# Fitting a minibinder to the helical face of an LprI domain protein

How does a binder grip a surface that water already suits well? This site, on the lysozyme inhibitor LprI N-terminal domain-containing protein from *Asticcacaulis*, is mostly helical, with nonpolar side chains scattered among charged and polar ones. Covering nonpolar surface is generally favorable, but each polar group stripped of its water needs a new partner.

The target sequence: MKTAATIALLTLGLSTPLMAAESTLKAREAEAIALHKKDQELAYRIEDDFKRGDKATACAGLKQSVEQRRWIATTVAGTQAELKSGKASAADIAAFPQIDENVEATALNLKHVEQDLASKCS

The starting minibinder, 68 residues long: MSERMKELVKELIENSPEFRELAEKVAEEHPPESEDEAILYTFRYISSNLHEWLPKKQRKAVLEVKRE

The predicted pose of the binder on its target:
């Protein structure tokens, strides 16, 4: 039976919290920026797919964009909450001078793609 | 696309070399089929970019259009 697999899972679980403790806000920002750029390119591909009549591919793309924009909006809102917690460093606060506007912009981006999915893919 | 979006994008391009260059870059990467499409693509890039700064006045105008 699979006794060795159980031991390996316990060992791996102990290393995860250490990796998450450093540069969390800046690391999340970098991930959000990278995913945002990926989503911008996806948006153009979705437009092209609709133009050539490939609705199935376009709508799969819209579903993917909803998931990507949801992750971005959640991440940016989480960064805002951490900056306003009273525990963020002065350097971190200074690094995100547009955080309030970015929370609103990302929430609106998510709302717009959800509306597109509902109207074009129902 | 709203007339406010068209007016905002045209105003930004007309009054700022930086936005003019941005609009050209966007059109080169994603060729529009019409002037309206070019305006839409430029607005999407401006309004969606988390890592780029807009001056505070321009951010407010973009957000107001985006809320519509």

All structures and binding effects described here are computed predictions, and experiments might tell a different story. Each mutant is made from the best design so far and compared with it.

## Helix 4 and the loop before it

What does K66I, lysine to isoleucine in the binder's helix 4, do? Predicted binding is weaker, and the starting design stays. Lys66 lies against the target's Ala105 and Leu108, hydrogen bonds to Asn109 and makes a backbone hydrogen bond with His112. The mutant cannot be placed reliably on the target, so its contacts, and the reason for the loss, remain uncertain.

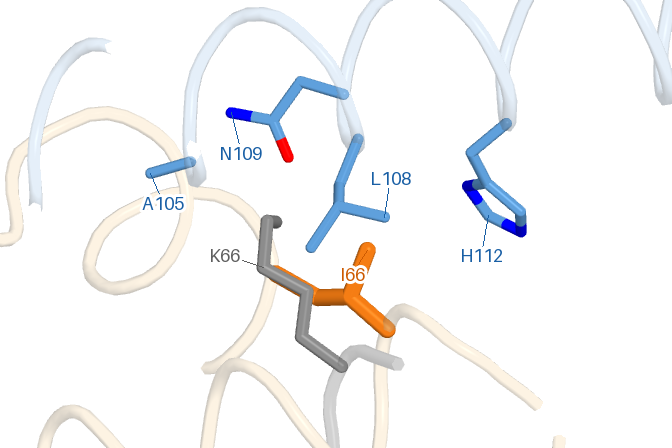
K66I beside target Ala105, Leu108, Asn109 and His112, with the old side chain gray, the new one orange and target residues blue. In every panel, a dashed line is a polar contact in that particular model; a bond that most other predictions lack is treated as absent in the text.

And N49Y, which puts an aromatic ring in the loop after helix 3? The modelled interaction gets much stronger, and this mutant becomes the best design so far. Asn49 has no lasting contact with the target, whereas Tyr49 nestles against its Ile33, His36, Val76, Asn102 and Thr106. The binder also shifts, gaining backbone hydrogen bonds from its Ser48 to target Asn109 and from its Leu50 to target Gln98. The ring probably fills unused space and helps seat the whole loop.

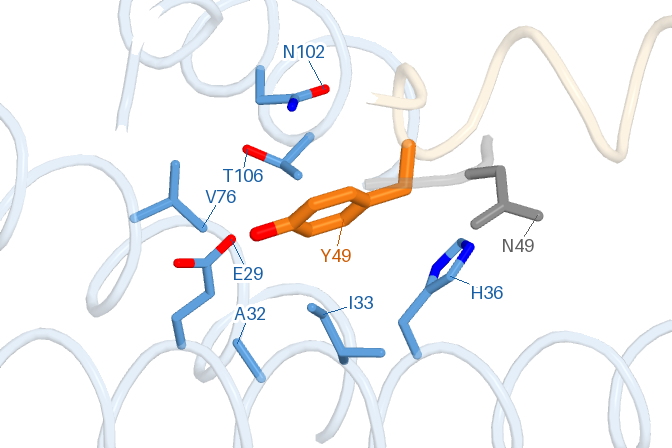
N49Y among target Ile33, His36, Val76, Asn102 and Thr106.

How does leucine fare in helix 4, as K66L? It strengthens predicted binding and is carried forward. Leu66 still covers target Ala105 and Leu108 but gives up lysine's hydrogen bond to Asn109, whose backbone partner on the binder also switches from Ser48 to Ser47. An uncharged side chain plausibly suits this nonpolar patch. Isoleucine is nonpolar too, so shape may matter, although it was tried before Tyr49 shifted the binder.

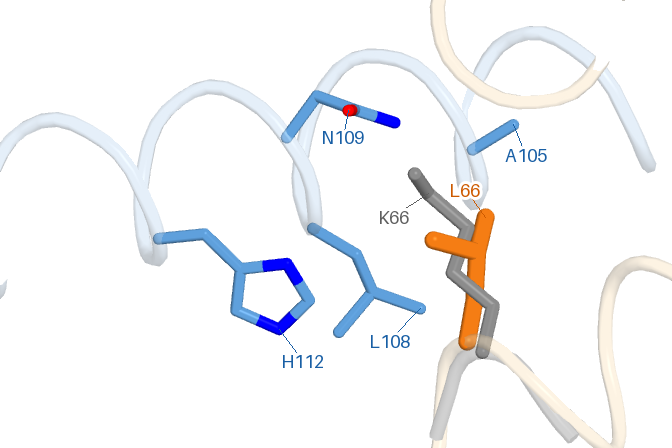
K66L with target Ala105, Leu108, Asn109 and His112.

Does moving a side-chain branch matter in the loop, with L50I? Predicted binding is about the same, so Leu50 stays. Both isomers make backbone hydrogen bonds with target Gln98 and Asn102 and rest against Glu101, Asn102 and Ala105. Isoleucine also leans on Gln98, to no evident benefit.

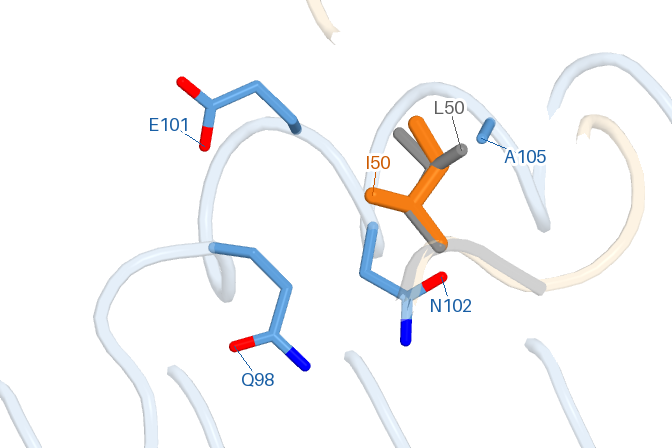
L50I next to target Gln98, Glu101, Asn102 and Ala105.

What about the same exchange in helix 4, L63I? The modelled interaction hardly changes, and Leu63 is retained. Either side chain lies against target Glu101, Glu104 and Ala105. Glutamate has a hydrocarbon stem beneath its charged tip, which may be why an acidic neighborhood accommodates both.

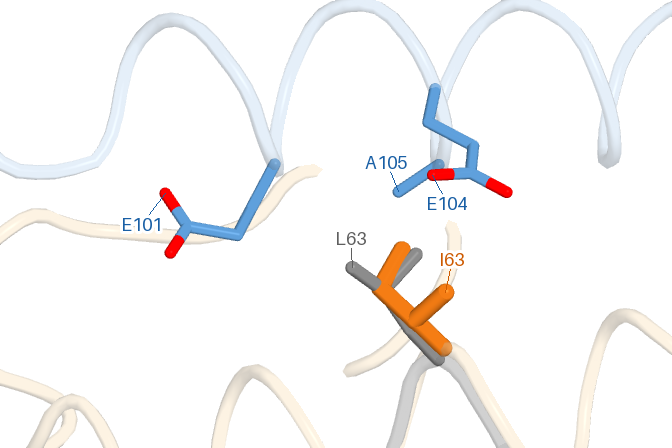
L63I beside target Glu101, Glu104 and Ala105.

Suppose that position takes a polar ring, through L63H? Predicted binding is much weaker, and the mutation is dropped. His63 touches the same target residues as leucine and even adds hydrogen bonds to Glu104 and the backbone of Glu101. Elsewhere, binder Ser48 loses its bonds to target Gln40 and Arg69. The local contacts do not explain so large a loss, though burying histidine may cost more than its new bonds repay.

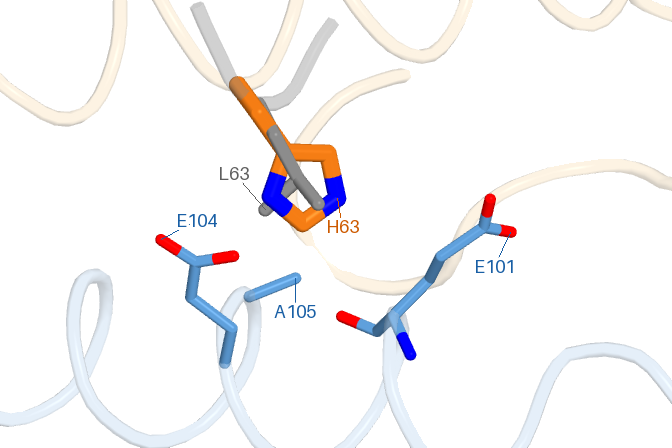
L63H with target Glu101, Glu104 and Ala105.

## Helices 2 and 3

What happens when Y41F removes a hydroxyl from helix 3? The modelled interaction gets stronger, and Phe41 joins the best design so far. Binder Tyr41 rests on target Tyr44 and hydrogen bonds to Glu47. Phenylalanine instead lies across Ala43, Tyr44 and Glu47, with a backbone hydrogen bond to Gln40, while the binder's Val26 and Glu29 close in on target Tyr44. This broader packing seems to outweigh the lost polar contacts, including a salt bridge from binder Arg44 to target Glu47.

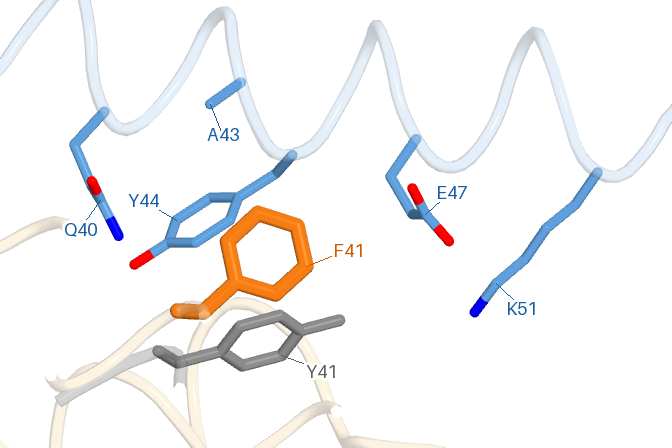
Y41F among target Gln40, Ala43, Tyr44, Glu47 and Lys51.

One turn along the helix, how does Y45D, a ring exchanged for a short acid, turn out? It greatly weakens predicted binding, so Tyr45 stays. The tyrosine spreads over target His36, Lys37 and Gln40 and makes a backbone hydrogen bond with His36. Aspartate manages only a hydrogen bond to Gln40, with no salt bridge to Lys37. The lost coverage is the likely cause, together with binder Val26 and Glu29 leaving target Tyr44.

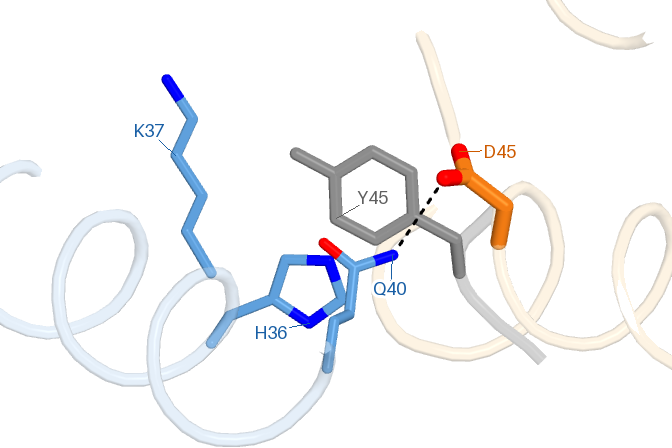
Y45D beside target His36, Lys37 and Gln40.

What comes of shortening an acid in the binder's helix 2, with E29D? Predicted binding holds level, and glutamate is kept. Asp29 still touches target Tyr44 but no longer hydrogen bonds to it, suggesting that this bond contributes little.

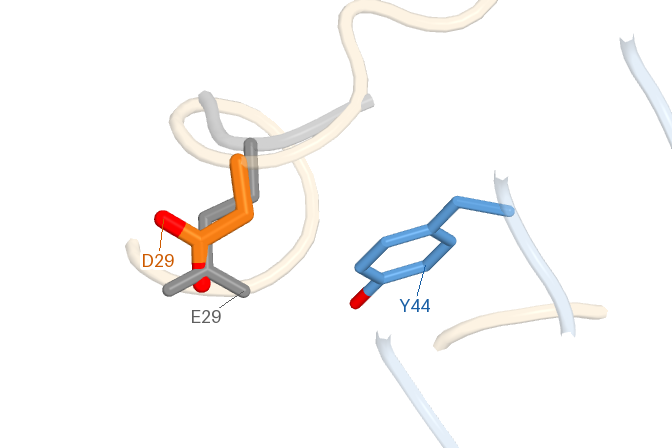
Binder mutation E29D next to target Tyr44.

## Opposite the target's Gln98 to His112

Back in helix 4, what is the effect of R59T? The modelled interaction gets far weaker, and Arg59 remains. Arginine lies along target Gln98 and forms a salt bridge with Glu101. Threonine touches both and hydrogen bonds to Gln98, but has no charge to offer. Losing the ion pair probably matters, although distant contacts, such as binder Glu29 with target Tyr44, disappear too.

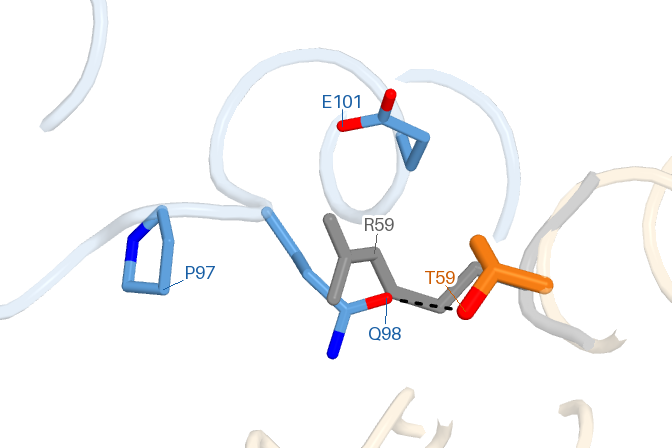
R59T with target Pro97, Gln98 and Glu101.

How does an unbranched side chain compare, in L66M? Predicted binding is much weaker, so leucine keeps its place. Methionine has the same target partners, covering Ala105 and Leu108 and holding the backbone hydrogen bond with His112, so nothing local accounts for the result. Across the interface, binder Val26 and Glu29 lose target Tyr44. Perhaps the longer, more flexible chain seats the binder differently.

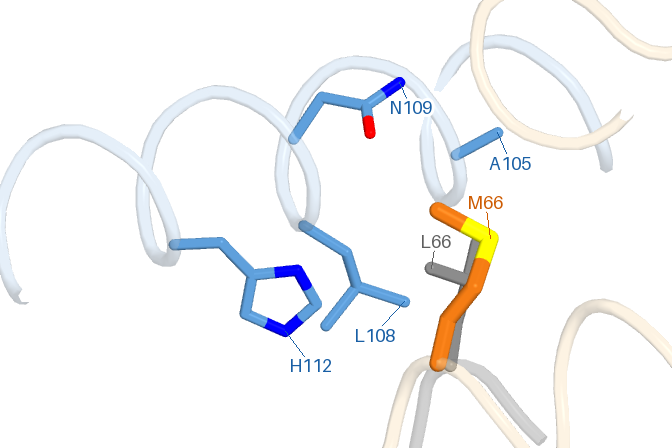
L66M beside target Ala105, Leu108, Asn109 and His112.

What if L50S puts a small polar residue in the loop? The modelled interaction weakens sharply, and the mutant is set aside. Ser50 keeps no stable hold on the target, losing both leucine's packing against Glu101, Asn102 and Ala105 and the backbone hydrogen bonds with Gln98 and Asn102. Since isoleucine preserves these, nonpolar bulk apparently holds the backbone where it can bond.

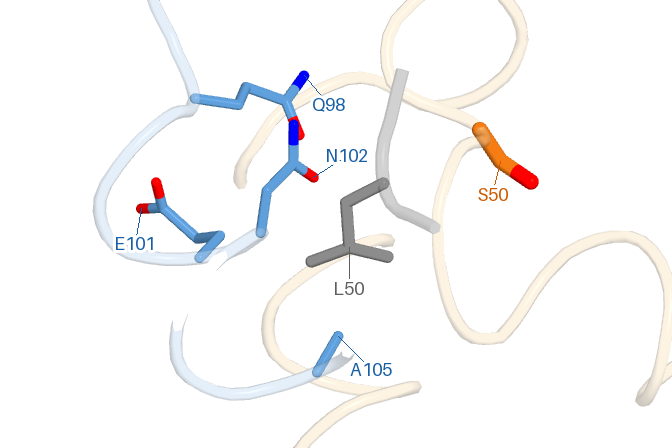
L50S next to target Gln98, Glu101, Asn102 and Ala105.

Next door, what does Y49L, aromatic to aliphatic, bring? Far weaker predicted binding, which leaves Tyr49 in place. In the best design so far, the tyrosine sits against target Ile33, His36 and Asn102 and hydrogen bonds to the target's Glu29. Leucine instead meets target Glu101 and Ala105, and the binder shifts. Neither asparagine nor leucine occupies tyrosine's site, so it seems to call for the ring's shape and reach, and possibly its hydroxyl.

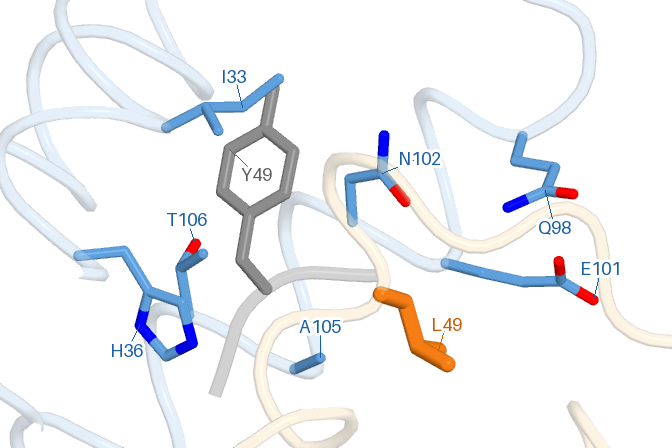
Y49L among target Ile33, His36, Glu101, Asn102 and Ala105.

## From the loop after helix 2 to helix 4

Does E33W, an acid replaced by a large ring in the loop after helix 2, make a difference? Predicted binding is essentially unchanged, and Glu33 stays. Glutamate lies against target Lys51 and forms a salt bridge with it, while tryptophan settles on target Tyr44 and Glu47 and hydrogen bonds to Asp48. Meanwhile, binder Glu29 and His30 lose their respective contacts with Tyr44 and Asp48, so gains and losses may cancel.

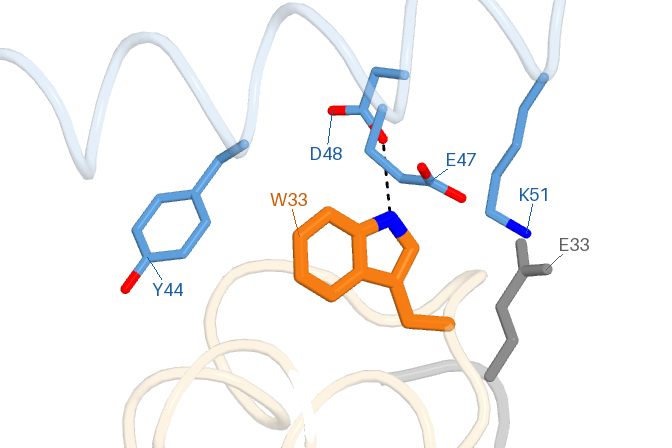
E33W with target Tyr44, Glu47, Asp48 and Lys51.

And removing the hydroxyl at the end of helix 3, with S48A? The modelled interaction is about as strong as before, and serine is retained. Ala48 gives up the hydrogen bond to target His36 but keeps the backbone bond with Arg69 and the contact with Asn109. The hydroxyl appears dispensable.

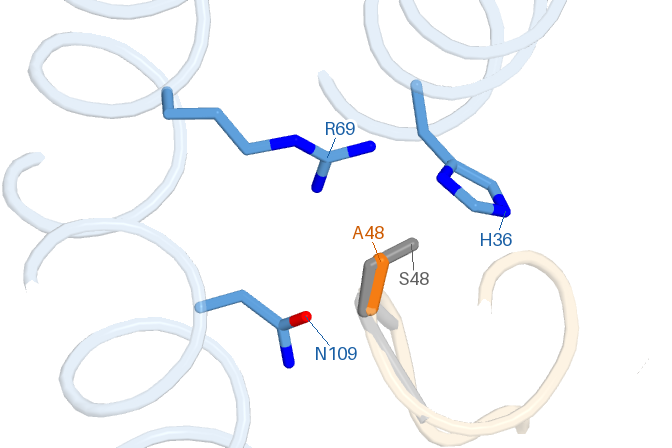
S48A beside target His36, Arg69 and Asn109.

What follows when L66G places glycine in helix 4? Predicted binding becomes much weaker, and Leu66 is kept. Where leucine covers target Ala105 and Leu108, glycine only grazes Leu108 and His112. The patch is probably left exposed, and glycine may also loosen the helix.

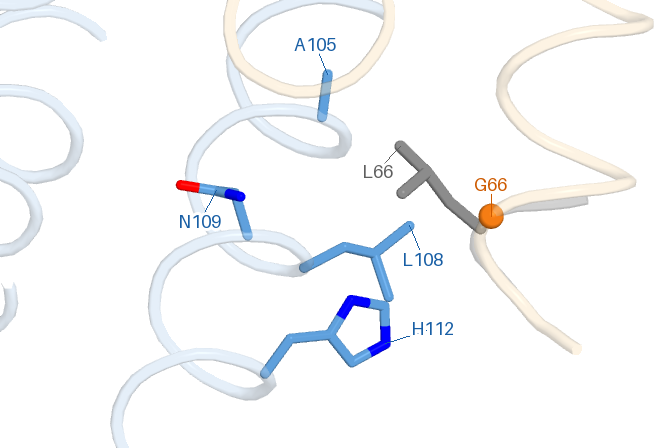
L66G with target Ala105, Leu108, Asn109 and His112.

## The whole interface

The best design overall is Y41F+N49Y+K66L, with a confidently modelled interface and far stronger predicted binding than the start.

Its sequence: MSERMKELVKELIENSPEFRELAEKVAEEHPPESEDEAILFTFRYISSYLHEWLPKKQRKAVLEVLRE

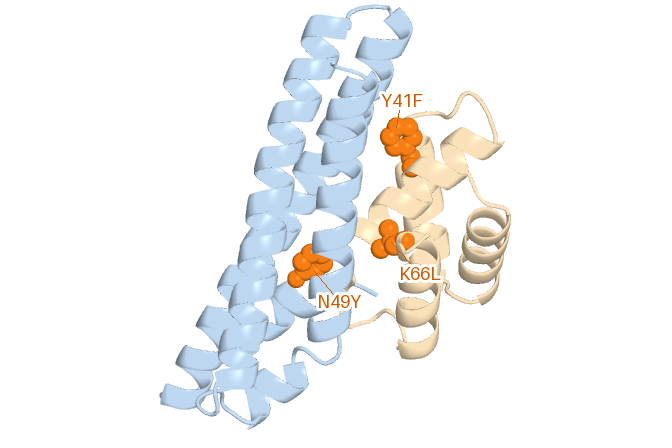
The final complex, with the target pale blue, the binder pale orange and the side chains of Y41F+N49Y+K66L as orange spheres.

So what does this target want from a binder? The predictions favor aromatic rings at binder positions 41, 45 and 49: phenylalanine against target Ala43 and Tyr44, tyrosine across His36, Lys37 and Gln40, and another tyrosine reaching Ile33, His36 and Asn102. Around target Ala105, they favor leucine or isoleucine at binder positions 50 and 63, and leucine above the other residues tried at 66. They also favor keeping binder Arg59 opposite target Glu101. Binder positions 29, 33 and 48 each tolerate the mutation tried.

The predictions argue against small polar residues at binder positions 45, 50 and 59, asparagine or leucine at 49, histidine at 63, and methionine, glycine or, less certainly, isoleucine at 66. Polar as this surface is, modelled binding seems to depend more on well-fitted side chains than on extra hydrogen bonds.